The target was sarcosine oxidase subunit gamma from Azospirillaceae.

Target sequence: MPDAQDKVGRARPSIHRFNGLQVEHLGPLPAAMLRVRAVEAARAAAALAPLGLDLPLAPNTVRLGDRRLIWTGPGEWLLMVAEGCLPDLAAIGAALGDIPHLLADITDGREVIALSGGNARTLLAKGCSLDLHPRQFTTGRCAQTLLARVPVLLMQTRDEPRFDLVVDRSLAAYLREWISVAAGGFRPDDAQT

Starting minibinder: MRSLEDFIEEMNRLIPKVAPMYREWLRQHLQLRVEMARLGIKEPTDEEMEELIEIAENLARQN

All structures and outcomes described here were computed predictions, not laboratory measurements.

Together, Y22W and M36A rendered the binder far less sticky toward the target in the model. On the binder's second helix, Tyr22 had rested against the target's Pro59, Trp71 and Pro74, and Met36 against its Leu146 and Pro151. The variant could not be placed reliably. A larger ring may have crowded one patch, or alanine left the other uncovered, but the effects could not be separated.

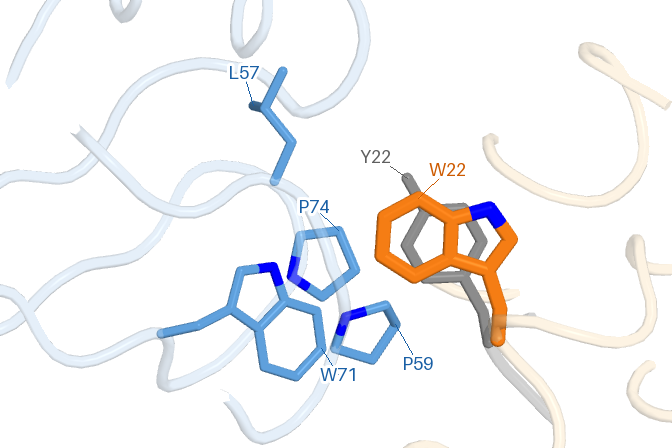
Y22W near the target's Leu57, Pro59, Trp71 and Pro74, with the old side chain gray, the new one orange and target residues blue. Here and below, any dashes link polar atoms that lie close in one sampled model; the discussion ignores those that don't recur across predictions.

Introducing M36F and L59I into the starting design sharply lowered its predicted affinity. The binder's Leu59, on the third helix, had lain against the target's Pro74, and Met36 against Leu146 and Pro151. Again no dependable complex emerged. Both replacements were hydrophobic but less adaptable in shape, so either might have fitted poorly.

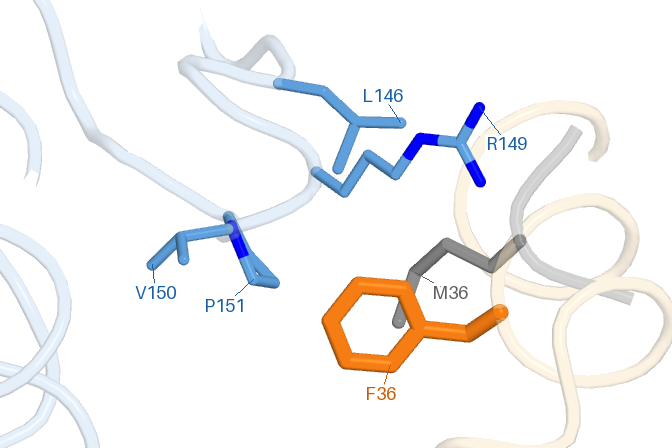
M36F near the target's Leu146, Arg149, Val150 and Pro151.

The N58E variant, set against the starting design, was predicted to be a far stronger binder. Asn58, on the third helix, had made no lasting contact. Glutamate formed a salt bridge with the target's Arg37 and leaned against its Val39, while the binder's Leu32 gained contact with the target's Gln144. Added reach and a negative charge probably suited the arginine. This variant became the working design.

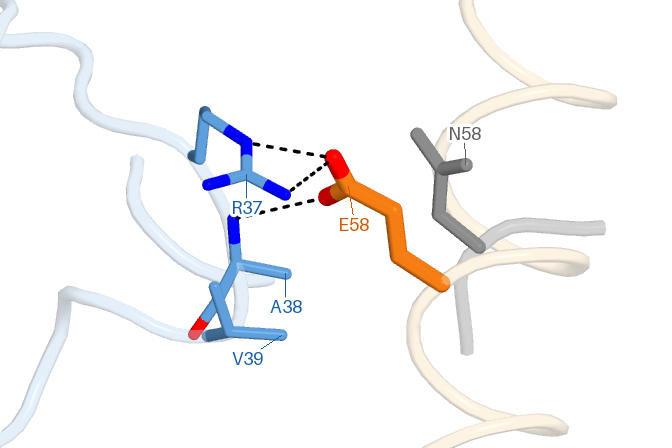
N58E near the target's Arg37, Ala38 and Val39.

In the computed comparison, I55F weakened binding. Phenylalanine met the target's Pro74 from the third helix, as isoleucine had. The binder's Trp25 gained a hydrogen bond to the target's Gln144, but its Glu51 lost a salt bridge to the target's Arg35. The bulkier ring may have nudged the helix enough to part those charges. Ile55 was retained.

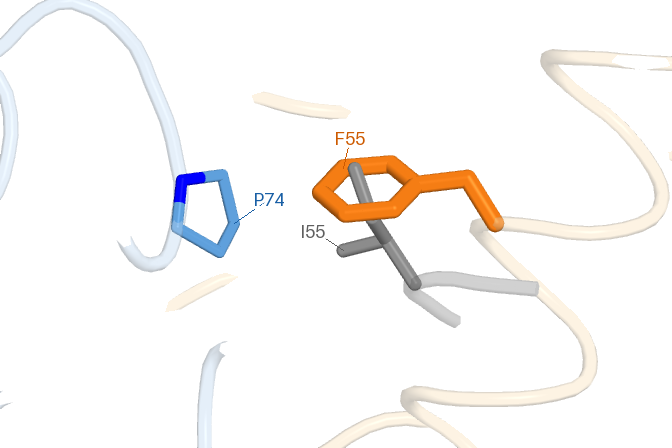
I55F near the target's Pro74.

E35D with L39H made the binder less sticky in the prediction. On the second helix, Glu35 had lain against the target's Leu146, which the shorter aspartate only grazed. Leu39 had brushed the target's Leu146 and Arg149, whereas histidine brushed only the arginine. Thinner cover over Leu146 may have outweighed new polar contacts elsewhere, including a salt bridge from the binder's Glu24 to the target's Arg141. Neither mutation was kept.

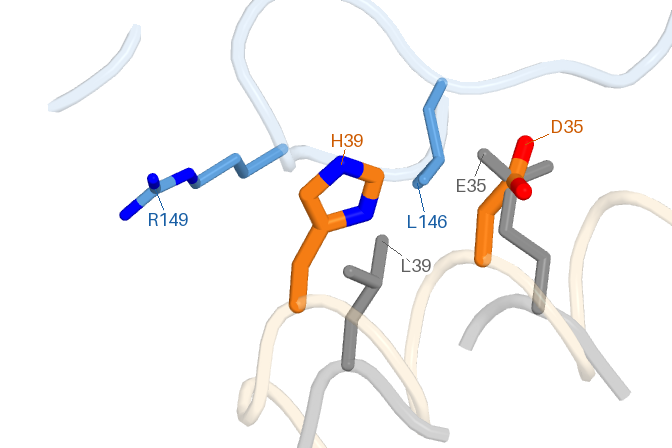
L39H and E35D near the target's Leu146 and Arg149.

Introducing W25S and E58W greatly reduced the expected affinity. Trp25, on the second helix, had spread across the target's Trp71, Gly73 and Pro74, a surface serine was too small to cover. Tryptophan at position 58 removed the charge that paired with the target's Arg37. The binder's position became uncertain, and either loss could have been responsible.

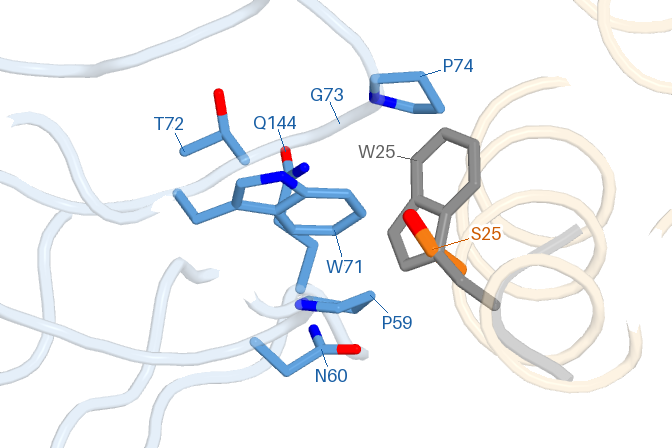
W25S near the target's Pro59, Asn60, Trp71, Thr72, Gly73, Pro74 and Gln144.

The variant carrying H29M and Q62M was a stronger predicted binder than the working design. On the second helix, Met29 settled against the target's Gln144, which histidine had only skimmed. Near the end of the third, Met62 reached the target's Ala38 as well as Val39, the partner of Gln62. The binder's Glu58 also gained contact with Ala38, and its Gln28 hydrogen-bonded to the target's Asn60, although Leu32 and Glu35 loosened from the target's Gln144 and Leu146, respectively. Flexible, nonpolar side chains plausibly fitted these surfaces better, though neither mutation could be credited alone. Both entered the working design.

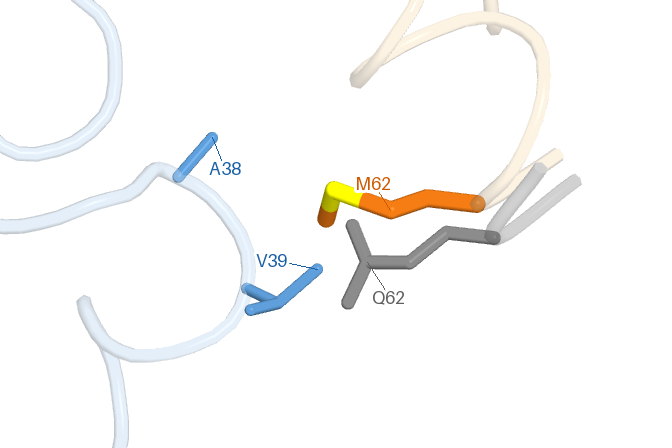
Q62M near the target's Ala38 and Val39.

M21Q was predicted to leave binding about the same. Met21, on the second helix, had rested on the target's Pro59, and glutamine touched it only lightly, suggesting that this contact contributed little. The working design kept methionine.

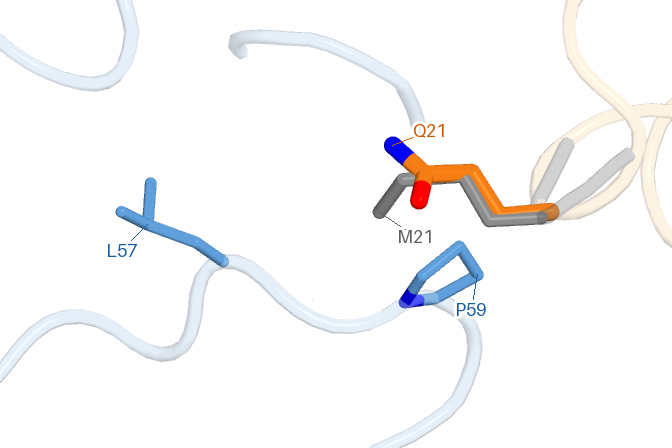
M21Q near the target's Leu57 and Pro59.

L59Y left the modelled binder much less sticky. Tyrosine still met the target's Pro74, as leucine had, and the binder's Leu32 regained the target's Gln144, so the contacts did not explain the decline. The site may have had too little room for a large ring bearing a hydroxyl. Leu59 stayed.

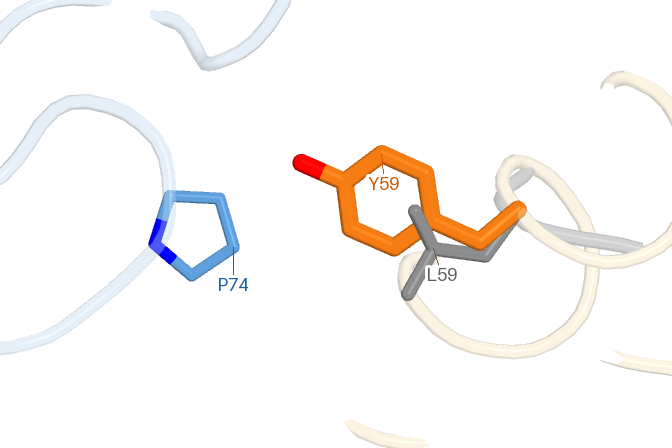
L59Y near the target's Pro74, with the old binder laid onto the new pose.

Introducing M36L roughly preserved the predicted affinity. Leucine held on to the target's Leu146 but lacked methionine's contact with Pro151, which suggested that the proline contact was dispensable. The working design was unchanged.

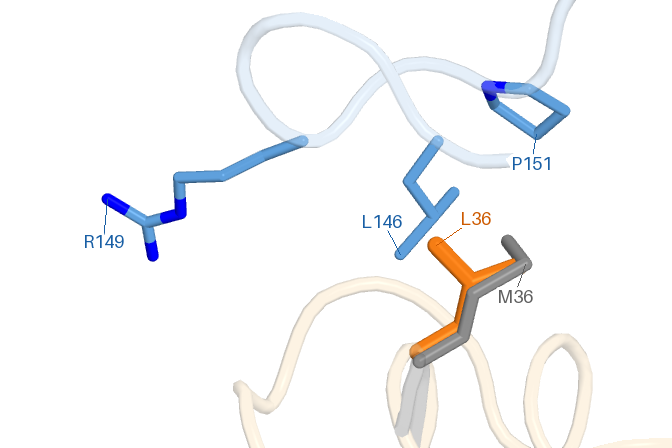
M36L near the target's Leu146, Arg149 and Pro151.

The variant combining M1G and M21Q was computed to bind about as well as the working design. Neither methionine nor glycine at the binder's N-terminus steadily engaged the target. Gln21 again only brushed the target's Pro59, while the binder's Glu35 recovered contact with the target's Leu146. Neither mutation was carried forward.

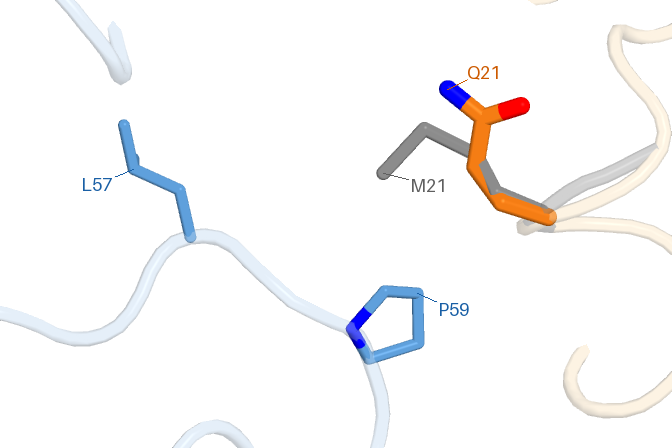
M21Q near the target's Leu57 and Pro59.

M21Q with M36L was predicted to have little effect on binding. This time Gln21 sat against the target's Pro59 as methionine had, while Leu36 again kept Leu146 without Pro151. The binder's Glu35 gained the target's Leu146, but its Tyr22 and Gln28 lost the target's Pro74 and Asn60, respectively. The interface apparently absorbed these shifts, and the working design stood.

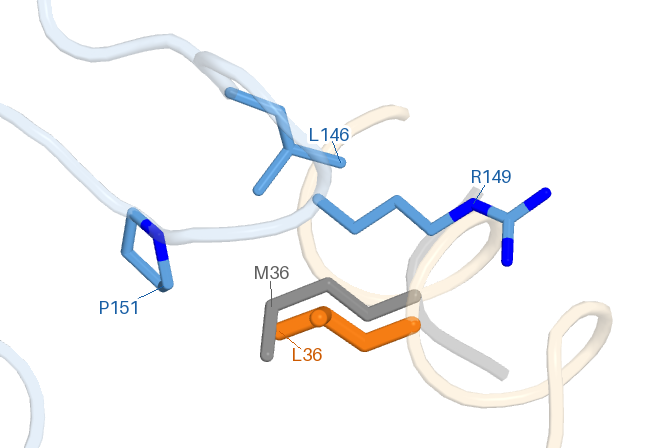
M36L near the target's Leu146, Arg149 and Pro151.

E35G rendered the binder neither more nor less sticky in the model. Glutamate had only grazed the target's Leu146 in the working design, and glycine did likewise. The side chain seemed to add little in this setting, but its removal brought no advantage and was not adopted.

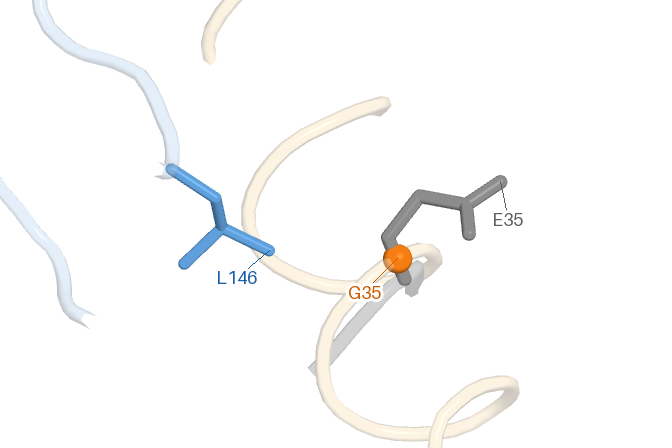
E35G near the target's Leu146.

Introducing L59V kept the expected affinity at about the same level. Valine maintained leucine's contact with the target's Pro74, and the binder's Glu35 moved against the target's Leu146. Considered alongside tyrosine, this suggested that a compact aliphatic side chain was enough here and a bulky one unwelcome. The working design retained leucine.

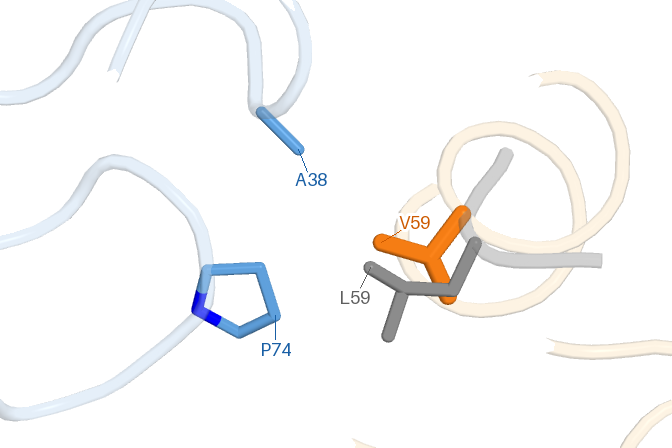
L59V near the target's Ala38 and Pro74.

The variant with E58Y and L59I was a weaker predicted binder than the working design. Glu58 had paired with the target's Arg37 and hydrogen-bonded to the backbone of Ala38 and Val39. Tyrosine lay against the latter two residues but made none of those polar bonds, and the binder's Met62 lost Val39. Ile59 still met the target's Pro74. Since the similarly branched valine had been tolerated there, losing the glutamate was the likelier cause, though the mutations were not separated. Both were discarded.

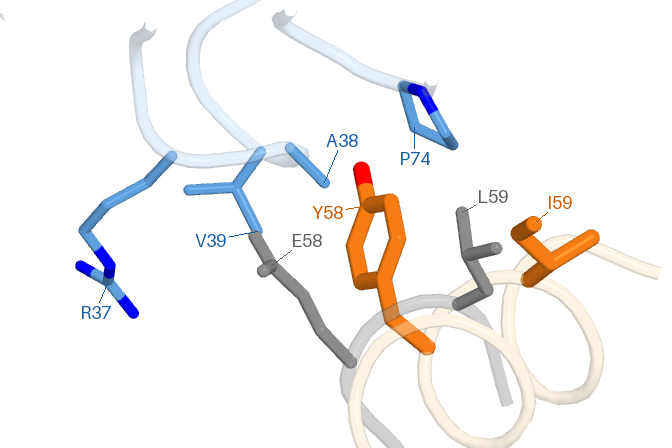
E58Y and L59I near the target's Arg37, Ala38, Val39 and Pro74.

The best design overall carried N58E, H29M and Q62M. It had a confidently modelled interface and was predicted to bind far better than the starting design.

Final sequence: MRSLEDFIEEMNRLIPKVAPMYREWLRQMLQLRVEMARLGIKEPTDEEMEELIEIAEELARMN

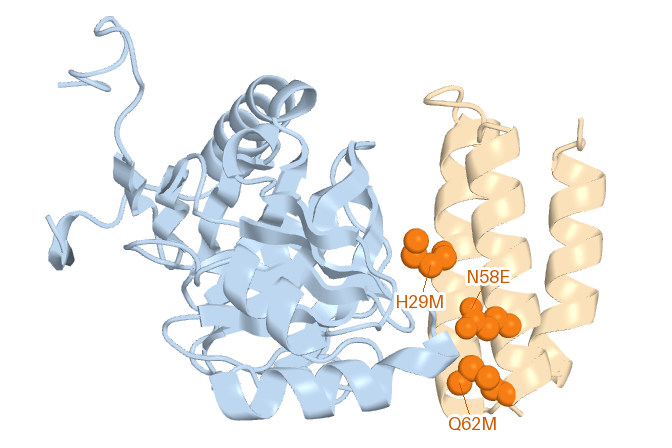
The final complex, with the target pale blue, the binder pale orange and the side chains that differ from the start as orange spheres.

The predictions favored a largely hydrophobic binding face with a well-placed negative charge. The clearest preference was for glutamate at binder position 58, within reach of the target's Arg37 and the adjoining backbone. The binder's Tyr22 and Trp25 covered the target's surface around Trp71 and Pro74, although neither was varied alone. Aliphatic side chains at binder positions 55 and 59 suited Pro74, with leucine or valine serving at 59. The binder's Leu32, with methionine or leucine at 36, covered the target's Leu146. Methionines at 29 and 62 were favored as a pair, facing the target's Gln144 and its Ala38 and Val39, respectively.

Binder positions 1 and 21 tolerated change, and 35 accepted glycine. The predictions argued against aromatic rings at 55 and 59. More tentatively, because the mutations came in pairs, they also argued against shrinking Trp25, enlarging Tyr22, placing alanine or phenylalanine at 36, combining Asp35 with His39, or trading the charge of Glu58 for aromatic bulk.